The target was the immunity protein Imm1 from Gammaproteobacteria.

Target sequence: MNTILGGYILDADSVRQQLPAVFDPNYSTIMNVLSSLKEANGVIGLRCQPEPEAGPYELMLYSDDGNFLLMLNEFDEDGDSSVRSINKSGSDSSLISILGDLYSAKSITRDFQLVCSIFKAFAATGNVSELLMN

Starting minibinder: EDEDIERWFDDRRFRLGPLNDRQKARLREVLRALRRRGVPVRLFKTPDGYYVIRVDNPNFSEDDVIALLAE

Predicted starting complex, target first:
Amino acid sequence: MNTILGGYILDADSVRQQLPAVFDPNYSTIMNVLSSLKEANGVIGLRCQPEPEAGPYELMLYSDDGNFLLMLNEFDEDGDSSVRSINKSGSDSSLISILGDLYSAKSITRDFQLVCSIFKAFAATGNVSELLMN
Amino acid sequence: EDEDIERWFDDRRFRLGPLNDRQKARLREVLRALRRRGVPVRLFKTPDGYYVIRVDNPNFSEDDVIALLAE
């Protein structure tokens, strides 16, 4: 499976500073790039290239003030895209702002190691367990 | 690849409400028209049942998208 890693970091003036695109990154590169959002706001994505005809094709991380939103984008049989996210049972249903948009708190984690684990799973298999993201 | 790959992740997202079949069909027609004009748009459905337009061009504002949808 071949992938492209990229994204951007928001600087102090909220200007997007693009990260270099990395073709077929190894795990160490993926983890190093992810660490740039541990203490900063921004976006990191890992997209399959070529895109598969169906199923998961792109994993996105949105980071805002230590809140992490993961979106696993996938093609359905109709050719539409749908999103899987973390879904924490028993969490409150309040909303959290991520980069200017509101999302359910149950889709958001503050656990950076969980973020790393999910990116590793996607990089290794092209998918993430439905126990983690549904 | 000599496309602007670094901008693949430089997205803007516009959250819509839930859509019925007629609204979804109309929206897909509009998005097809936008793609013909060179706007890199995708439509996807979130787990909570909302629809989102993602534009991989940070220079498009929500107002720009709304204006194009109203044409």
């Amino acid at each position: 499976m071949n992938t492209i890693l990229g994204g951007y970091i928001l600087d102090a003036d909220s200007v997007r500073q693009q990260l270099p695109a990395v073709f077929d990154p190894n795990y160490s590169t993926i983890m190093n790039v992810l660490s740039s959002l541990k203490e900063a706001n921004g976006v990191i994505g890992l997209r399959c290239q070529p895109e598969p005809e169906a199923g998961p094709y792109e994993l996105m991380l949105y980071s805002d003030d230590g809140n992490f939103l993961l979106m696993l984008n996938e093609f359905d049989e109709d050719g539409d895209s749908s999103v899987r996210s973390i879904n924490k049972s028993g969490s409150d249903s309040s909303l959290i702002s991520i980069l200017g948009d509101l999302y359910s708190a149950k889709s958001i984690t503050r656990d950076f190691q969980l973020v790393c684990s999910i990116f590793k799973a996607f990089a290794a298999t092209g998918n993430v367990s439905e126990l983690l993201m549904n | 690849e000599d496309e602007d790959i670094e901008r693949w992740f430089d997205d803007r997202r516009f959250r819509l409400g839930p859509l019925n079949d007629r609204q979804k069909a109309r929206l897909r027609e509009v998005l097809r028209a936008l793609r013909r004009r060179g706007v890199p748009v995708r439509l996807f459905k979130t787990p909570d049942g909302y629809y989102v337009i993602r534009v991989d061009n940070p220079n498009f504002s929500e107002d720009d998208v709304i204006a194009l949808l109203a044409e």

All structures and binding outcomes here were predicted by computation, not measured.

## Design 1

Mutating the binder's third strand, R to Q at position 54, had a negative predicted effect. R54 had formed a salt bridge with target E58 and packed against target M60, despite lying near target R47. Glutamine is shorter and uncharged, which may explain why the binder could no longer be placed reliably.

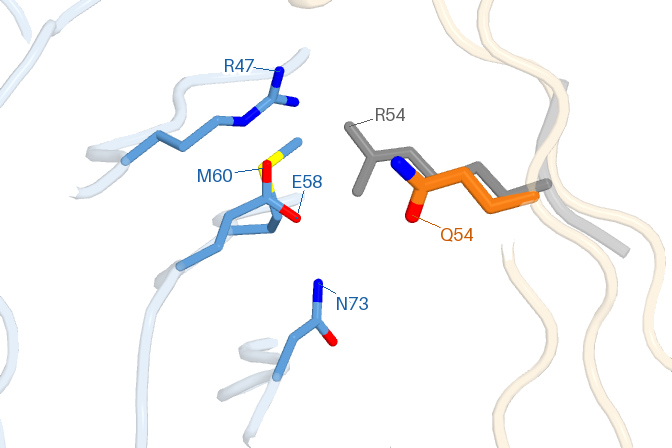
R to Q at position 54 beside target R47, E58 and M60, with the old side chain gray, the new one orange and target residues blue. Only one of the repeated predictions is pictured each time, with dashes for its possible hydrogen bonds; the text goes by what most predictions agree on, which may be fewer bonds.

## Design 2

With R to E at position 28, in the first helix, the modelled interface deteriorated. R28 had paired with target D80. Reversing the charge probably turned attraction into repulsion, and the binding mode became uncertain.

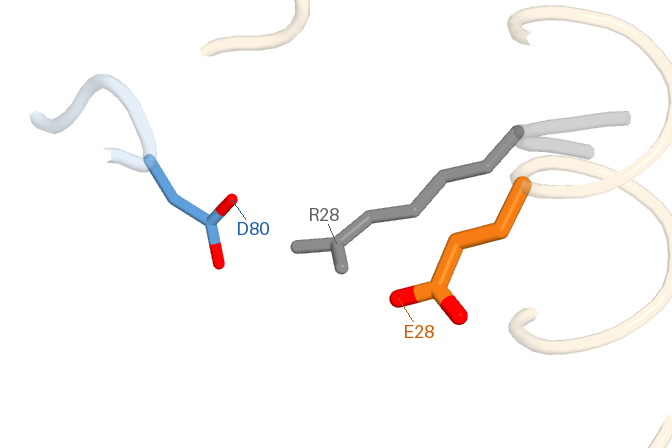
R to E at position 28, near target D80.

## Design 3

R to E at position 42, in the second strand, was computed to be unfavorable, leaving no dependable complex. Glutamate might have suited nearby target R47, but R42's salt bridge with target E51 and hydrogen bond to target Y57 apparently mattered more.

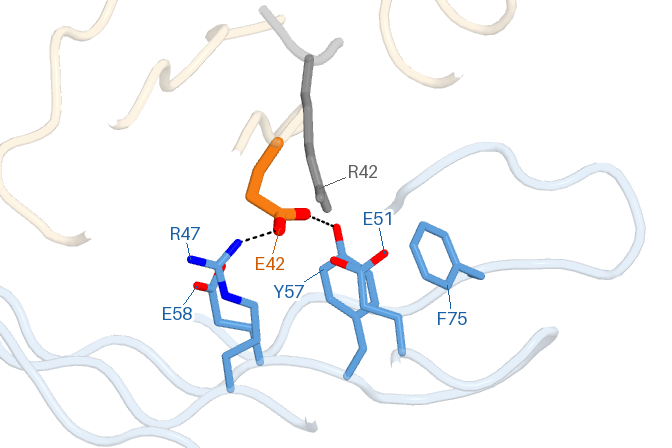
R to E at position 42, with target R47, E51 and Y57.

## Design 4

E to Q at position 1 and R to E at position 13 were together predicted to be damaging, and the binder's placement became doubtful. E1 had no steady contact. R13, in the first strand, had packed on target Y62, hydrogen-bonded to Y103 and formed a salt bridge with D101, making its charge reversal the likelier cause.

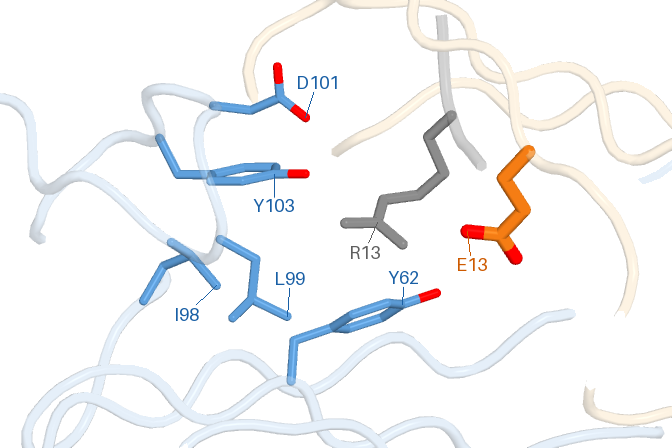
R to E at position 13, among target Y62, D101 and Y103.

## Design 5

E to D at position 6, in the N-terminal loop, was predicted to be tolerated. Both acids only grazed the target around Q18 and A21, so shortening the side chain probably cost little. The starting sequence remained the best design so far.

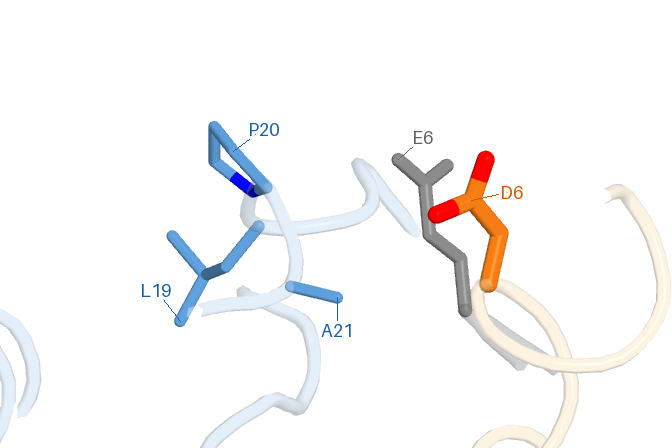
E to D at position 6, beside target L19, P20 and A21.

## Design 6

The mutation F to L at position 44, in the second strand, improved the modelled interface. F44 had rested against target S81 and V83, whereas leucine kept only V83. A smaller hydrophobic group may fit this strand edge more easily, though the contacts alone did not explain the gain. This became the best design so far.

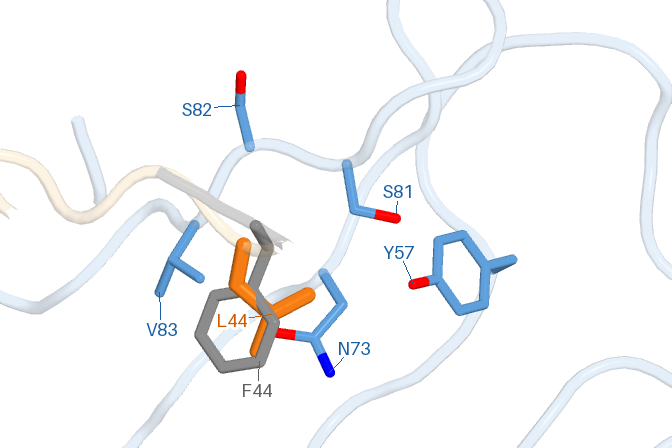
F to L at position 44, against target S81 and V83.

## Design 7

Two loop mutations, D to S at position 10 and P to L at position 47, had a strongly negative predicted effect, with no trustworthy pose. D10 had made a salt bridge with target R16 and a hydrogen bond to Q18, while the binder's P47 had lain against target V83 and R84. Losing either the charge or proline's rigidity could have been responsible.

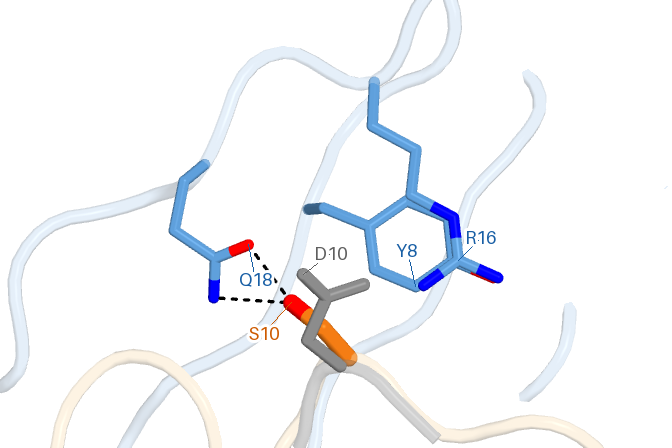
D to S at position 10, near target R16 and Q18.

## Design 8

L to F at position 44 with R to K at position 54 was computed to be highly unfavorable, and the binder had no clear placement. Restoring phenylalanine undid the earlier gain beside target V83, but the starting design had docked with it. That cast suspicion on lysine, which keeps the charge yet may not match arginine's reach across target E58 and M60.

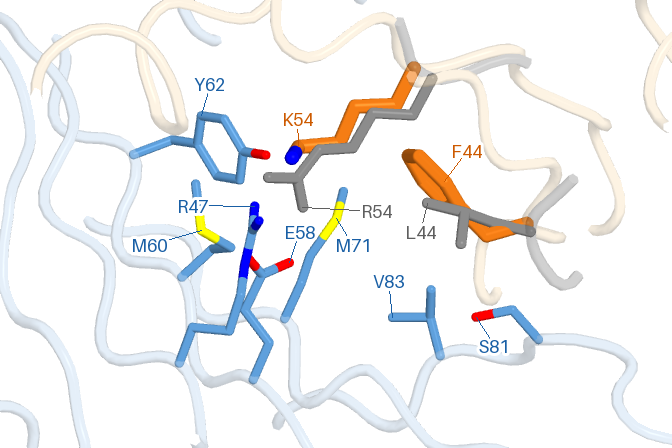
R to K at position 54 and L to F at position 44, with target E58, M60 and V83.

## Design 9

After R to Y at position 42 and L to I at position 43, the modelled interface deteriorated sharply and the pose was unresolved. Tyrosine could not replace R42's salt bridge with target E51. L43 had shared a backbone hydrogen bond with target S81, which a branched isoleucine might have disturbed, but the effects were not separated.

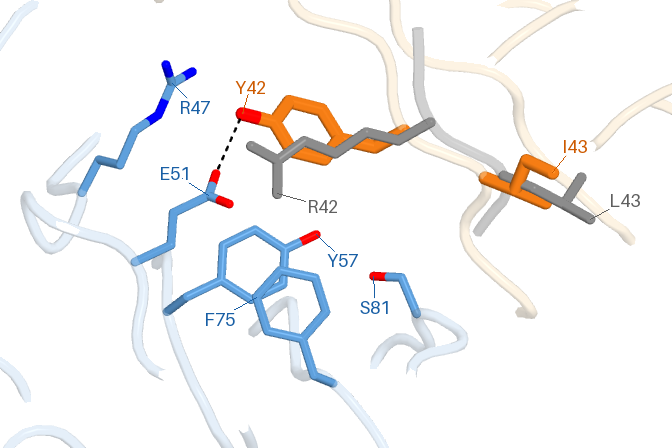
R to Y at position 42 and L to I at position 43, with target E51, Y57 and S81.

## Design 10

D to R at position 11, just before the first strand, was predicted to be very damaging. D11 had hydrogen-bonded to target Y62 and, through its backbone, to target R16. A long cation near that arginine plausibly brought crowding and repulsion, and no convincing complex emerged.

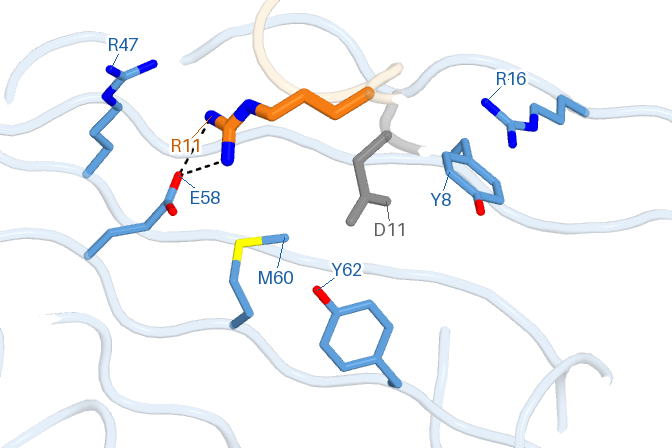
D to R at position 11, near target R16 and Y62.

## Design 11

For I to L at position 5 with R to E at position 15, the predicted effect was negative. I5, in the N-terminal loop, had packed against target I4 and F23, and R15, in the first strand, had hydrogen-bonded to the backbone of target L102. Neither replacement held a steady contact. Leucine differs in shape, and glutamate cannot donate a side-chain hydrogen bond.

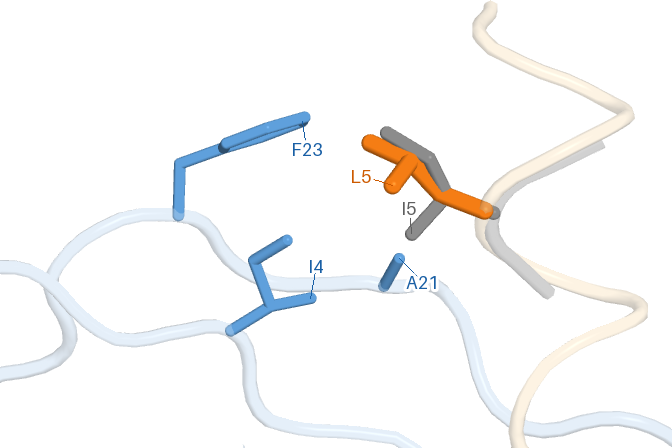
I to L at position 5, beside target I4 and F23.

## Design 12

R to K at position 15 and P to N at position 47 left the modelled interface about as good as before. Lysine kept the bond to the target L102 backbone and added packing on D101 and Y103. Asparagine gave up proline's packing on target V83 and R84, and binder I5, D10 and D11 lost contacts. Gains and losses may have cancelled, and neither mutation was kept.

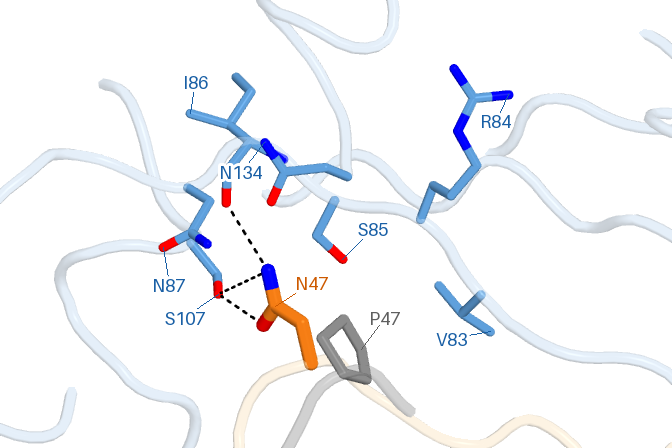
P to N at position 47, with target V83, R84, S85 and N134.

## Design 13

F to A at position 9 plus P to S at position 47 was computed to be strongly unfavorable, leaving the docking uncertain. F9, in the N-terminal loop, had covered target I4, G6, G45, R47, E58 and M60. Alanine could not span that patch, though serine may also have loosened the loop by target V83.

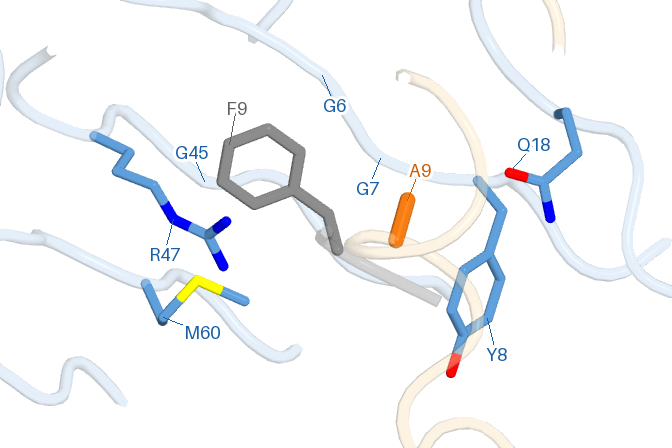
F to A at position 9, over target G6, G45, R47 and M60.

## Design 14

L to Y at position 43 and T to I at position 46, both in the second strand, were predicted to be damaging. L43 had bonded backbone to backbone with target S81, and T46 had only brushed target V83. The bulky tyrosine may have upset the strand pairing, but without a reliable pose the cause stayed unclear.

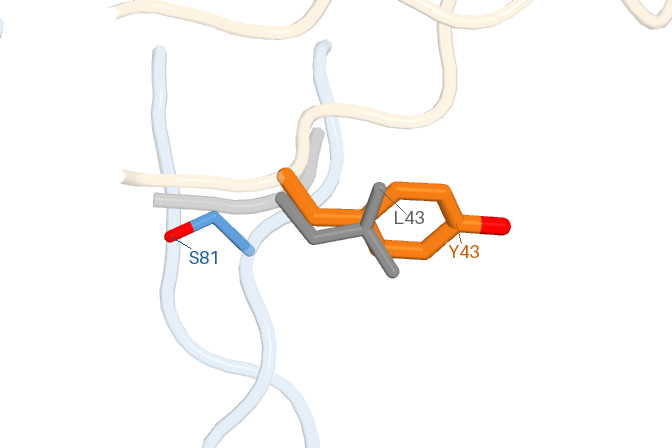
L to Y at position 43, next to target S81.

## Design 15

W to P at position 8 with T to L at position 46 had a positive predicted effect. Proline lost tryptophan's packing on target R47 and Q49 but retained the I4 contact and the backbone hydrogen bond to R47. Leucine packed against target M71 and V83, a hydrophobic surface that threonine had hardly reached. A stiffer loop, better burial or both may have helped, and the pair was carried forward.

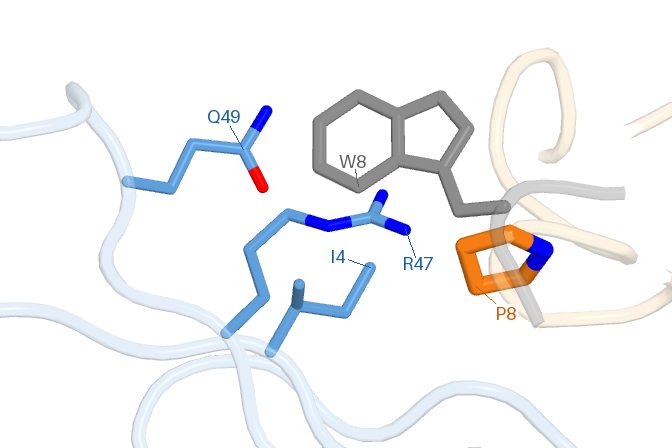
W to P at position 8, with target I4, R47 and Q49.

## Design 16

R to N at position 42 and L to K at position 43 made the modelled interface deteriorate. Asparagine hydrogen-bonded to target N73 instead of engaging E51 and Y57. Binder positions 43 and 45 both lost their backbone bonds to target S81, suggesting that the paired strands had partly separated.

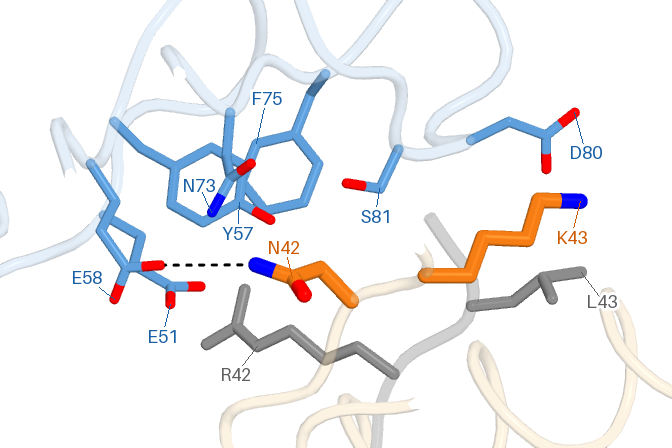
R to N at position 42 and L to K at position 43, with target E51, Y57, N73 and S81.

## Design 17

F to T at position 9 with L to W at position 46 was predicted to be severely damaging, and no credible pose remained. Threonine removed the ring lying over target G6, G45 and M60, while tryptophan may have been too large for leucine's place against target M71 and V83.

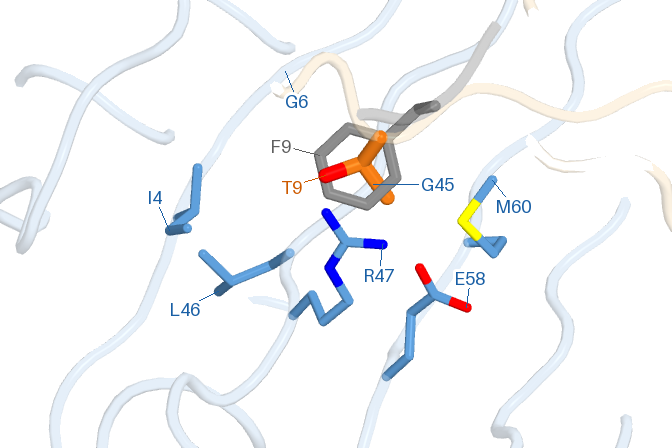
F to T at position 9, over target G6, G45 and M60.

## Design 18

F to G at position 9 with R to K at position 15 was predicted to be advantageous, giving a new best design so far. Glycine made little contact, but binder P8 now packed on target G6 and bonded backbone to backbone with G7. The bond from P8 to target R47 and the salt bridge from D10 to target R16 were lost. Glycine's flexibility may have allowed a rearrangement that alanine and threonine did not, although the accompanying mutations differed. Lysine bonded to the target L102 backbone and packed on D101 and Y103, where arginine's contact had become faint.

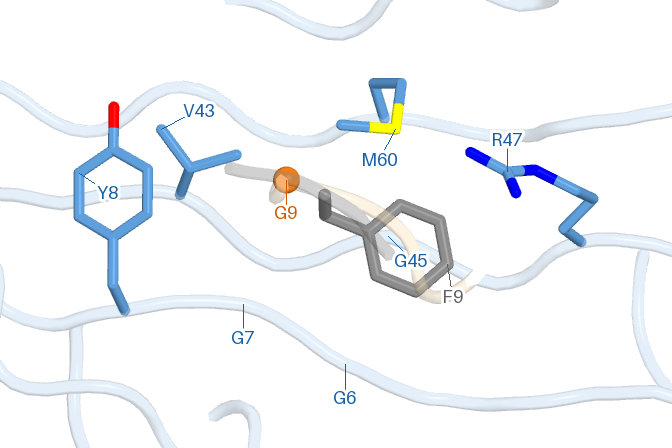
F to G at position 9, with target G6, G7, Y8 and M60.

## Design 19

R to W at position 12 and E to R at position 62 were computed to be favorable, and both were kept. In the first strand, tryptophan packed on target R16, replacing a close approach of positive charges. In the second helix, R62 formed a salt bridge with target D101, where glutamate had made no lasting contact. Either could explain the gain, which came despite binder R42 losing its hydrogen bond to target Y57.

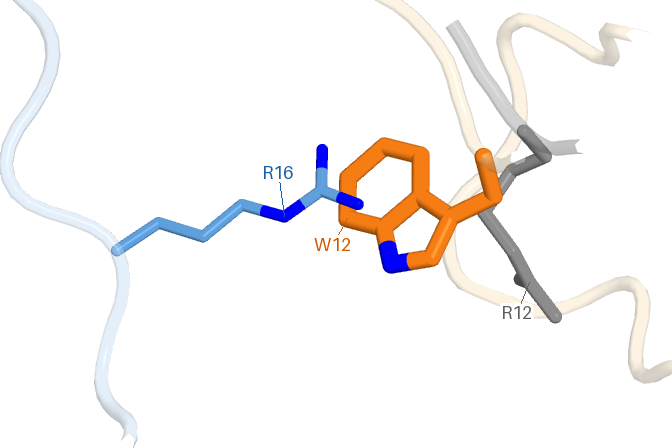
R to W at position 12, against target R16.

## What the predictions favor

Design 19 was the best overall, with a confidently modelled interface and far better predicted binding than the start. It carried P8, G9, W12, K15, L44, L46 and R62.

Final sequence: EDEDIERPGDDWRFKLGPLNDRQKARLREVLRALRRRGVPVRLLKLPDGYYVIRVDNPNFSRDDVIALLAE

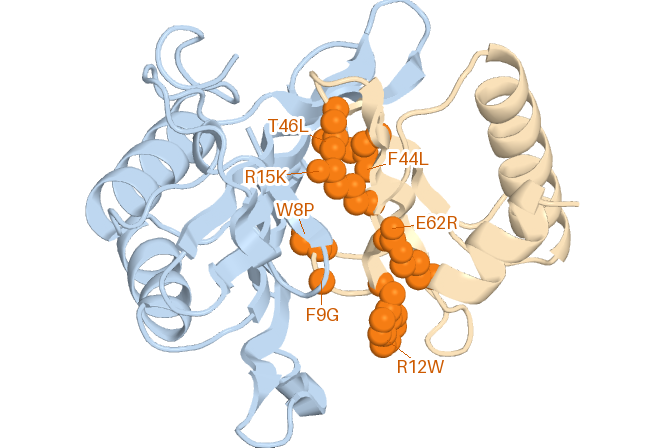
The final complex, with the target pale blue, the binder pale orange and side chains differing from the start as orange spheres.

The predictions favor arginine at binder positions 13, 28, 42 and 54, facing target D101, D80, E51 and E58 respectively. They also favor backbone pairing of the binder's second strand with target S81 and V83, supported by medium-sized hydrophobic side chains, leucine at 44 and 46, near target V83 and M71.

The other preferences came from paired mutations and are less certain: K15 and R62 by target D101, W12 against target R16, and P8 followed by G9 over target G6, G45 and M60, where F9 had served earlier.

The predictions argue against acids facing the target's acidic residues, arginine in place of binder D11, and even conservative replacement of binder R54. Alanine or threonine at binder position 9, substitutions at 43 and tryptophan at 46 also look risky, though each was tried only alongside another mutation.